# Antibody Fv swaps against a BrnT family toxin

Target, a BrnT family toxin: MKIIWDEPKRLANLHKHGFDFANVVDFRWETAIIDASHSRRMKAIGYYADGTAVVIFATLGTEAMSIISFRPASSKERKALHGH

Starting Fv, numbered sequentially along each chain: VH: QVQLVESGGGVVRPGRSLRLSCAASGFTLGEHNMNWVRQAPGKGLEWVAYIASIGNSKYYRDSVKGRFTISRDDSKNTLYLQMNSLRTEDTAVYYCAREQDILFPNGNVFHIFLVWGLGTTVTVSS VL: DIVMTQSPLSLSVTPGEPASISCRSSQSLVDDEGDIYLDWYLQKPGHSPQLLIYLASKRASGVPDRFSGSGSGTEYTLKISRVEAEDVGVYYCMQSLDITVTFGQGTKLEIK

Predicted complex (target, then binder):
Amino acid sequence: MKIIWDEPKRLANLHKHGFDFANVVDFRWETAIIDASHSRRMKAIGYYADGTAVVIFATLGTEAMSIISFRPASSKERKALHGH
Amino acid sequence: QVQLVESGGGVVRPGRSLRLSCAASGFTLGEHNMNWVRQAPGKGLEWVAYIASIGNSKYYRDSVKGRFTISRDDSKNTLYLQMNSLRTEDTAVYYCAREQDILFPNGNVFHIFLVWGLGTTVTVSS
Amino acid sequence: DIVMTQSPLSLSVTPGEPASISCRSSQSLVDDEGDIYLDWYLQKPGHSPQLLIYLASKRASGVPDRFSGSGSGTEYTLKISRVEAEDVGVYYCMQSLDITVTFGQGTKLEIK
């Protein structure tokens, strides 16, 4: 599955959250909790670097996923992951 | 040719169960978000349930939670709706609908109900 | 749930004349990026629903230019510039901002 994004959105996300969409390959997808979110987007809560992160994305069939947001997890989101 | 065909509808008494099937042809069903939408006689459209293409997340309208289960069998390319504890208000034509992904230049992806089945009729009466 | 309210619920139009259908939502359908989660569907007599308009204003593939959508926030309009006999059916607005998708009650369009 190919990972794609909007370059202006990558730069904005990096400025706002300090997380680069280009590093989403290092997000621990295999152990992440993945659920639907508003706007029919998907939300992955998982481990990244020495902490926890959230990836907001949308699927394009099986061909690609478009990264919309990449940020640190909230305390509620961390609890959901650790109770998993 | 892309097509969805529902089956398994019928006439049943309240409290009974039915399993609806939605057979897909011309595409791989498991690659798409799938929905059930119903229409009571002389009434409008009402969304019932949704299953995501990834993560197997399932969502239901409140009035069917705990009674209905959406599922799919990829080996049969078929979507299902298991309907338990049926009520007279569940009487409707049931459609399955496939979402289509639309990628916009800003990286957002929008999901529309592009492909609909033909419908199968469920009647719940005493 | 987001409540969708259509008006009118029924309308009779002389062929060649315009038609206008309103849809109101109980909360804004605009997300924080300005995208609008409002779609329009047509169900012709004896048929399954078909998509007309998505994102409030974008026509689906194969939909004639005489169909247009507009609106933002909680107020939306579908317009048909010149009604044709093939436009008969029931028109539904739909929101997909919430995971729980909801439809308006429908507007039945008939030819005089």
């Amino acid at each position: 599955m190919k990972i794609i994004w909007d370059e202006p959105k990558r730069l904005a996300n990096l400025h706002k959250h300090g997380f680069d969409f280009a590093n989403v390959v290092d997000f621990r997808w295999e152990t992440a909790i993945i659920d639907a979110s508003h706007s029919r987007r998907m939300k992955a809560i998982g481990y990244y670097a020495d902490g926890t992160a959230v990836v907001i994305f949308a699927t394009l069939g099986t061909e690609a996923m478009s990264i919309i947001s990449f940020r640190p997890a909230s305390s509620k989101e961390r609890k959901a992951l650790h109770g998993h | 040719q892309v097509q969805l065909v529902e089956s398994g509808g019928g006439v049943v008494r309240p409290g009974r169960s039915l399993r609806l099937s939605c057979a897909a042809s011309g595409f791989t069903l498991g690659e798409h978000n799938m929905n059930w939408v119903r229409q009571a006689p002389g009434k409008g459209l009402e969304w019932v349930a949704y299953i995501a293409s990834i993560g197997n997340s399932k969502y239901y309208r409140d009035s069917v939670k705990g009674r209905f289960t959406i599922s799919r069998d990829d080996s049969k390319n078929t979507l299902y709706l298991q309907m338990n504890s049926l009520r007279t208000e569940d009487t409707a034509v049931y459609y399955c609908a496939r979402e289509q992904d639309i990628l916009f230049p800003n990286g957002n992806v929008f999901h529309i109900f592009l492909v609909w089945g033909l419908g199968t009729t469920v009647t719940v009466s005493s | 749930d987001i409540v969708m309210t259509q008006s009118p619920l029924s309308l009779s139009v002389t062929p060649g004349e315009p038609a206008s259908i309103s849809c109101r939502s109980s909360q804004s359908l605009v997300d924080d990026e300005g995208d609008i989660y409002l779609d329009w569907y047509l169900q012709k007599p004896g048929h399954s629903p078909q998509l007309l308009i998505y994102l409030a204003s974008k026509r689906a593939s194969g939909v004639p230019d005489r169909f247009s959508g507009s609106g933002s926030g909680t107020e939306y309009t579908l317009k048909i510039s010149r009604v044709e006999a093939e436009d008969v059916g029931v028109y539904y607005c739909m929101q997909s901002l919430d995971i729980t998708v909801t439809f308006g009650q429908g507007t039945k369009l008939e030819i005089k």

All structures and binding effects described here were computed, not measured.

## The surface around target K9 and A36 to R41

With Y to I at VL position 37 and V to E at VL position 101, the first mutant was predicted to grip the target about as well as the starting design. VL I37 largely gave up the tyrosine's contact with target S39, while VL E101 gained a salt bridge to target R40. These effects may have cancelled, and the starting design remained the current lead.

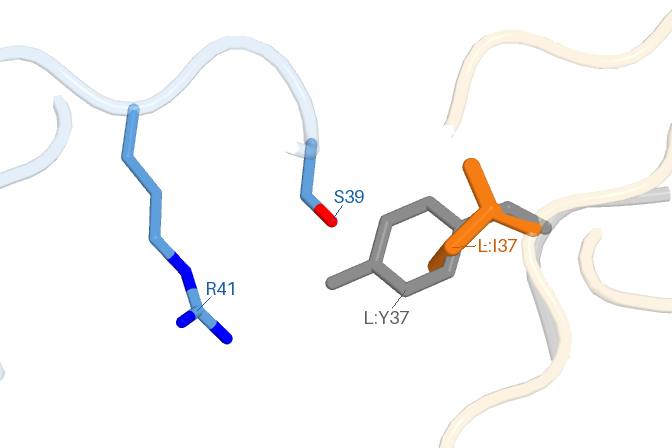
Y to I at VL position 37 near target S39 and R41, with the old side chain gray, the new one orange and target residues blue. Dashes in these pictures mark polar contacts in a single prediction; a bond that most other predictions lack is treated as absent in the text.

Swapping N to E at VH position 108 and S to Q at VL position 96 rendered the binder less potent in predicted binding. VH E108 replaced a hydrogen bond to target K9 with a salt bridge, but VL E33 lost its bridges to target K9 and R41, possibly through competition between the acids. VL position 96 stayed peripheral. Neither swap was kept.

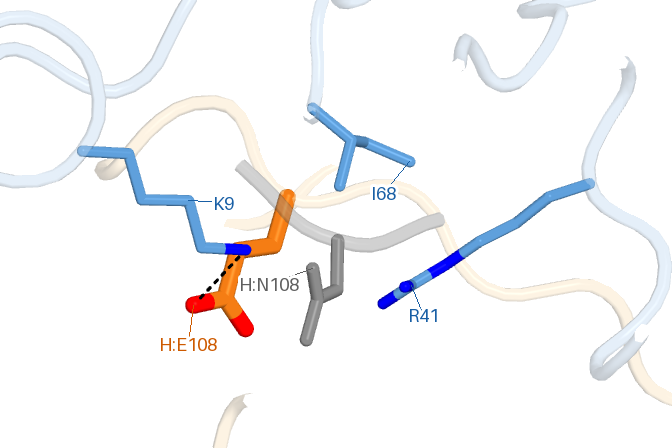
N to E at VH position 108, with target K9, R41 and I68.

Together, Y to T at VH position 50 and I to L at VL position 99 were a predicted gain for binding. VH T50 hydrogen-bonded to target R40, where the tyrosine had packed. VL L99 lost a backbone hydrogen bond to that arginine but extended its packing from target S37 to A36. The pair entered the current lead, with neither contribution isolated.

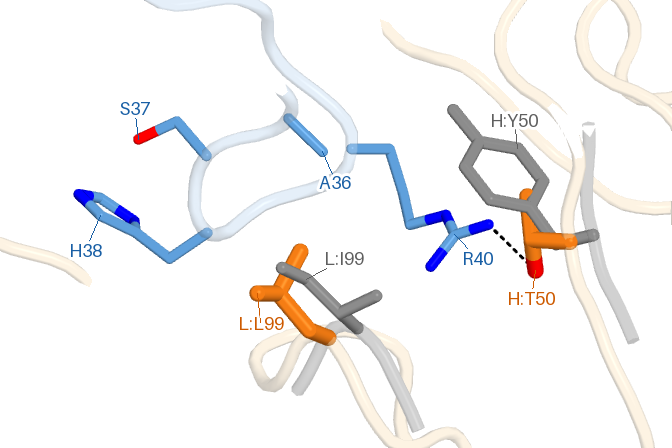
I to L at VL position 99 and Y to T at VH position 50, with target A36, S37, H38 and R40.

Carrying F to N at VH position 113 and Y to F at VL position 37, the binder formed a far weaker predicted interaction than the current lead. It could not be placed reliably and was dropped. VH F113 had only grazed target R40, whereas VL Y37 had touched target S39 and hydrogen-bonded to R41. Losing the tyrosine hydroxyl or the VH ring may have mattered.

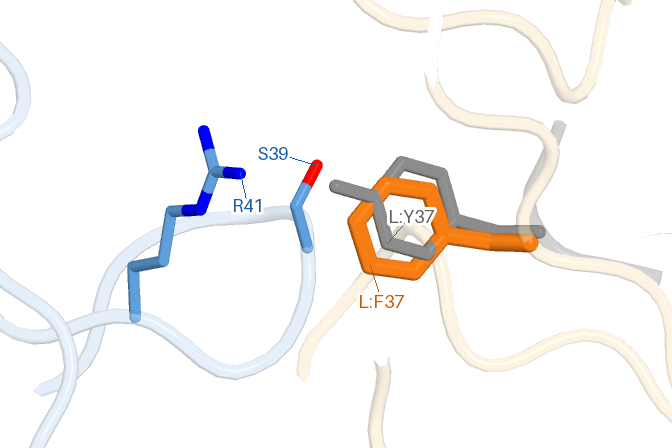
Y to F at VL position 37, overlaid on the earlier design's pose beside target S39 and R41.

## The target strands and neighbouring loops

Engineered into the current lead, S to V at VH position 57 tightened predicted binding. The serine had hydrogen-bonded to target D35 and the A36 backbone, whereas valine lay against target I34, D35, A36 and M42. This largely nonpolar patch apparently suited a hydrophobic side chain better than a hydroxyl. The swap was kept.

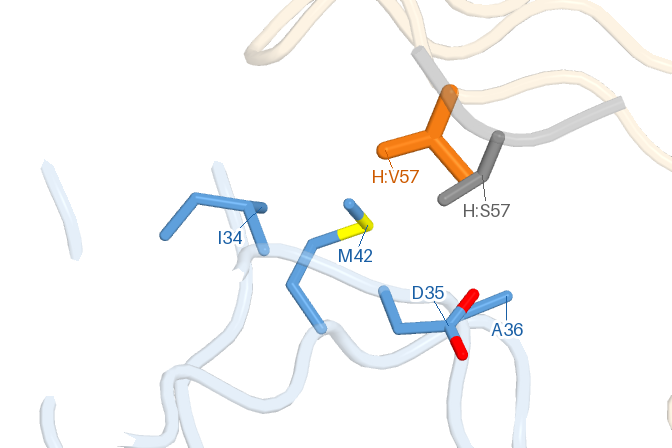
S to V at VH position 57, with target I34, D35, A36 and M42.

With E to N at VH position 31 and T to E at VH position 50, the binder was predicted to grip the target worse. VH N31 gained a hydrogen bond to target T62, and VH E50 turned a hydrogen bond to target R40 into a salt bridge. However, VH N35 lost its bond to that arginine, suggesting that the added acid disturbed an existing polar network. Both swaps were discarded.

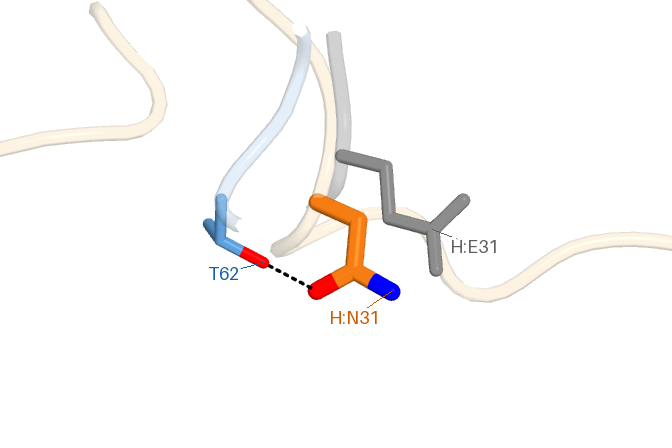
E to N at VH position 31, with target T62.

Swapping V to T at VH position 109 left the binder about equally potent in modelled binding. Threonine, similar in shape to valine, retained contact with target A58 and L60. Its backbone gained a hydrogen bond to target R41, while VL E33 lost its salt bridges to target K9 and R41. The current lead kept valine.

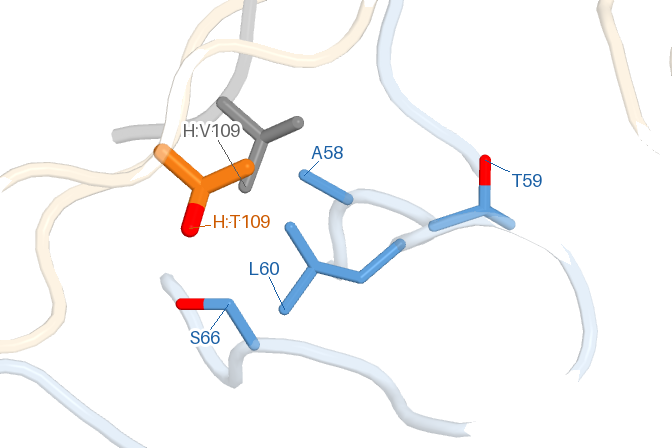
V to T at VH position 109, with target A58, T59, L60 and S66.

Combining G to A at VH position 55 with L to N at VL position 99 was a large predicted loss for binding. VH A55 reached target I34, but VL N99 surrendered the leucine's close fit against target A36 and S37. Lost nonpolar packing was a plausible cause, although replacing glycine could also have strained the VH loop. The mutant was set aside.

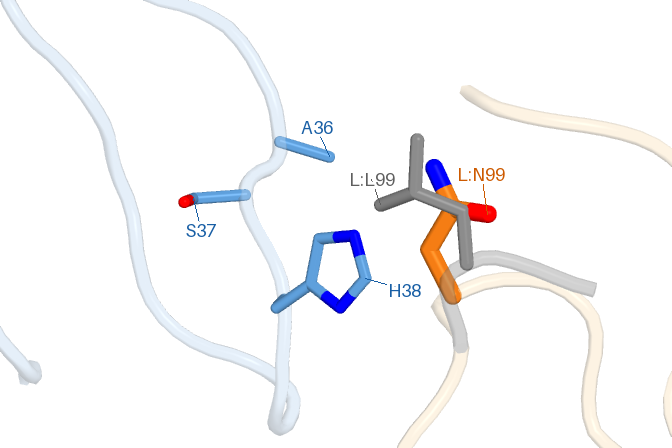
L to N at VL position 99, with target A36, S37 and H38.

Carrying G to I at VH position 55 and N to D at VH position 108, the binder formed a weaker computed interaction than the current lead. VH I55 met target I34 and M42, while VH V57 lost contact with that methionine. VH D108 formed salt bridges with target K9 and R41, while VL E33 lost its bridge to the latter. The new contacts may have merely displaced old ones, and neither swap was retained.

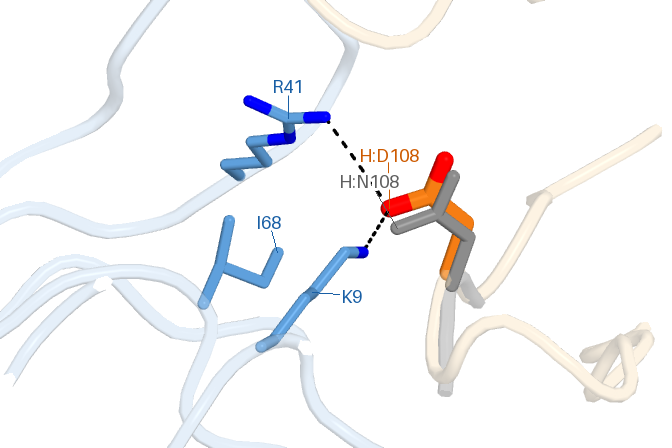
N to D at VH position 108, with target K9, R41 and I68.

Introduced together into VH, N to E at position 33, T to S at position 50, Y to L at position 59 and N to P at position 108 greatly loosened predicted binding. VH E33 and S50 made much the same contacts as before, but VH L59 lost contact with target R40. VH P108 lacked the hydrogen bond to target K9, and VH G107 lost its backbone bond to target S66, perhaps because proline reshaped the loop. None was kept.

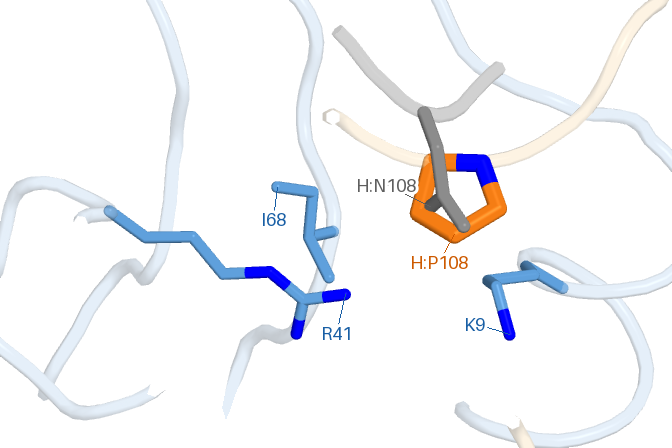
N to P at VH position 108, with target K9, R41 and I68.

## Target R40, the A58 to T62 segment and the periphery

With H to Y at VH position 111, the binder was predicted to grip the target better. Tyrosine preserved the histidine's packing against target R40 and its hydrogen bond to the T59 backbone, while VH S53 took over bonding to that threonine's side chain. The larger ring may have fitted this space better. This mutant became the current lead.

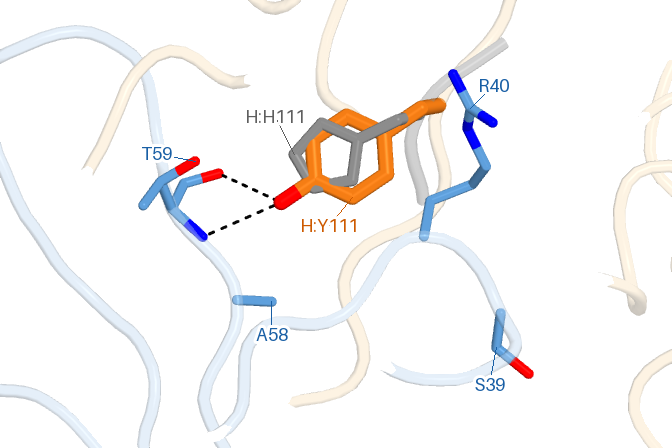
H to Y at VH position 111, with target S39, R40, A58 and T59.

Swapping E to D at VH position 31, T to Y at VH position 50, S to V at VH position 53 and V to L at VL position 101 rendered the binder more potent in predicted binding. VH D31 hydrogen-bonded to target T62, and VH V53 traded a bond to target T59 for packing against T62. VH Y50 covered target A36 and R40 as VH Y59 lost both, and VL L101 also met the arginine. Closer packing may have helped, though no swap was isolated. All were carried forward.

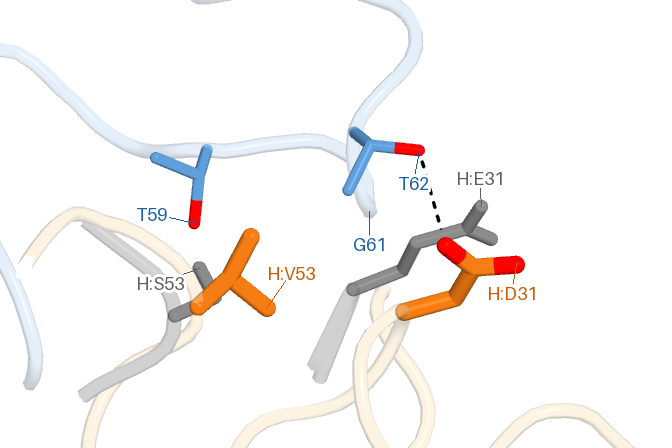
S to V at VH position 53 and E to D at VH position 31, with target T59, G61 and T62.

V to L at VH position 109 was a predicted loss for binding. Leucine kept the contacts with target A58 and L60 and added T59, so the contacts did not explain the result. The site may prefer the compact, beta-branched shape shared by valine and threonine. Valine stayed.

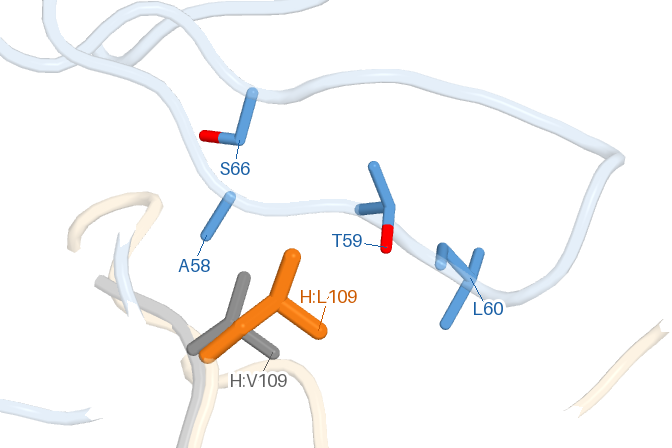
V to L at VH position 109, with target A58, T59, L60 and S66.

Carrying A to G at VL position 56, the binder formed a modelled interaction that roughly matched that of the current lead. Neither residue consistently touched the target, and the swap was not adopted.

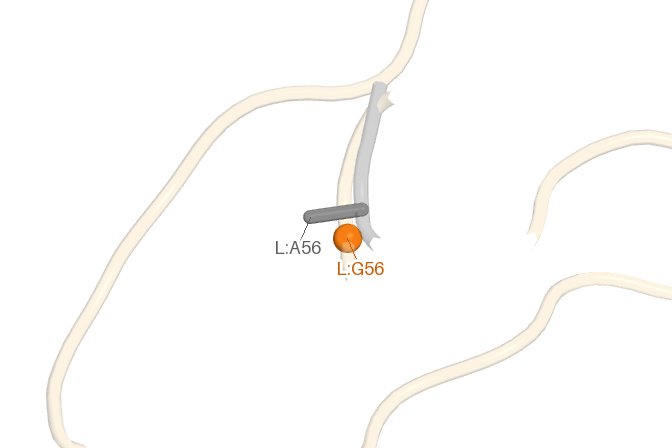
A to G at VL position 56, with no target residue close enough to draw.

Engineered into the current lead, N to T at VH position 56 and F to L at VH position 104 tightened predicted binding. Neither position made lasting target contact before or after. Elsewhere, VH E99 gained packing against target R40, and VH I54 lost contact with target M1 and T59. These shifts offered no clear explanation. Both swaps were kept.

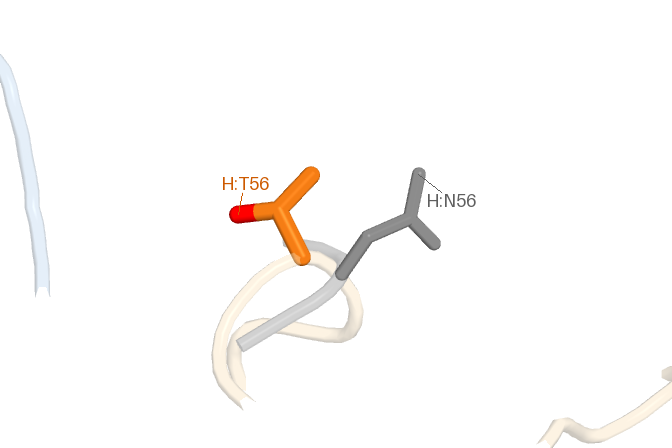
N to T at VH position 56, with no target residue close enough to draw.

With the VH swaps V to N at position 53, L to M at position 103, V to M at position 109 and Y to T at position 111, the binder was predicted to grip the target far worse. No dependable bound arrangement emerged. The replaced residues had collectively contacted target I4, R40 and A58 through T62, so several supports were probably disturbed at once. The current lead was unchanged.

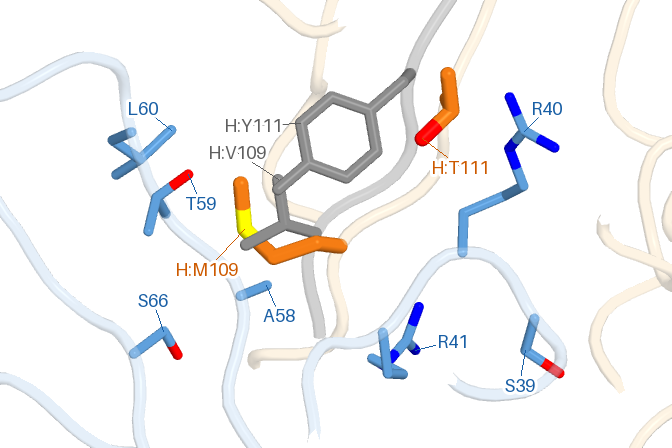
V to M at VH position 109 and Y to T at VH position 111, with target S39 to R41, A58 to L60 and S66.

## What the target wants from a binder

The best design combined VH D31, V53, T56, V57, L104 and Y111 with VL L99 and L101, while VH position 50 had returned to tyrosine. It was predicted to bind far better than the starting design, through a confidently modelled interface.

Its sequence: VH: QVQLVESGGGVVRPGRSLRLSCAASGFTLGDHNMNWVRQAPGKGLEWVAYIAVIGTVKYYRDSVKGRFTISRDDSKNTLYLQMNSLRTEDTAVYYCAREQDILLPNGNVFYIFLVWGLGTTVTVSS VL: DIVMTQSPLSLSVTPGEPASISCRSSQSLVDDEGDIYLDWYLQKPGHSPQLLIYLASKRASGVPDRFSGSGSGTEYTLKISRVEAEDVGVYYCMQSLDLTLTFGQGTKLEIK

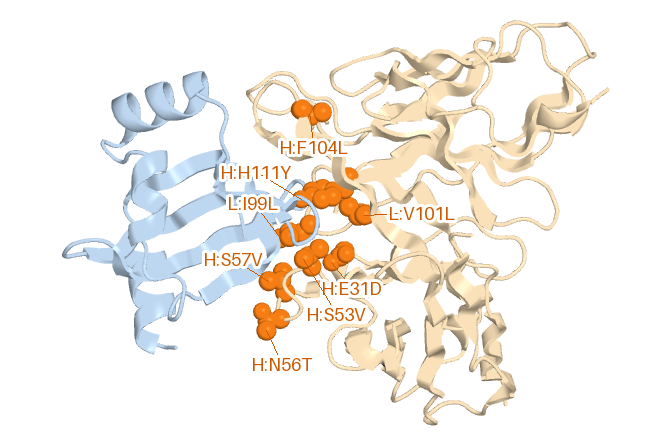
The whole final complex, with the target pale blue, the binder pale orange and side chains that differ from the start as orange spheres.

The predictions favored surrounding target R40 with polar partners, VH N35 and E99, and aromatic or aliphatic packing from VH Y50, VH Y111 and VL L101. They also favored nonpolar side chains along the strands: VH V57 against target I34 and M42, VL L99 against target A36 and S37, and a compact VH V109 against target A58 and L60. VH D31 and V53 supplied a hydrogen bond and packing at target T62. Among the gains, only VH V57 and Y111 were established by single swaps.

The predictions disfavored leucine at VH position 109. With less certainty, because the swaps came in combinations, they also argued against acids or proline at VH position 108, glutamate at VH position 50, replacing VH G55, and asparagine at VL position 99 or VH position 113. Overall, they favored well-fitted packing that preserved the polar network, while no mutant whose new side chain formed a salt bridge improved on the current lead.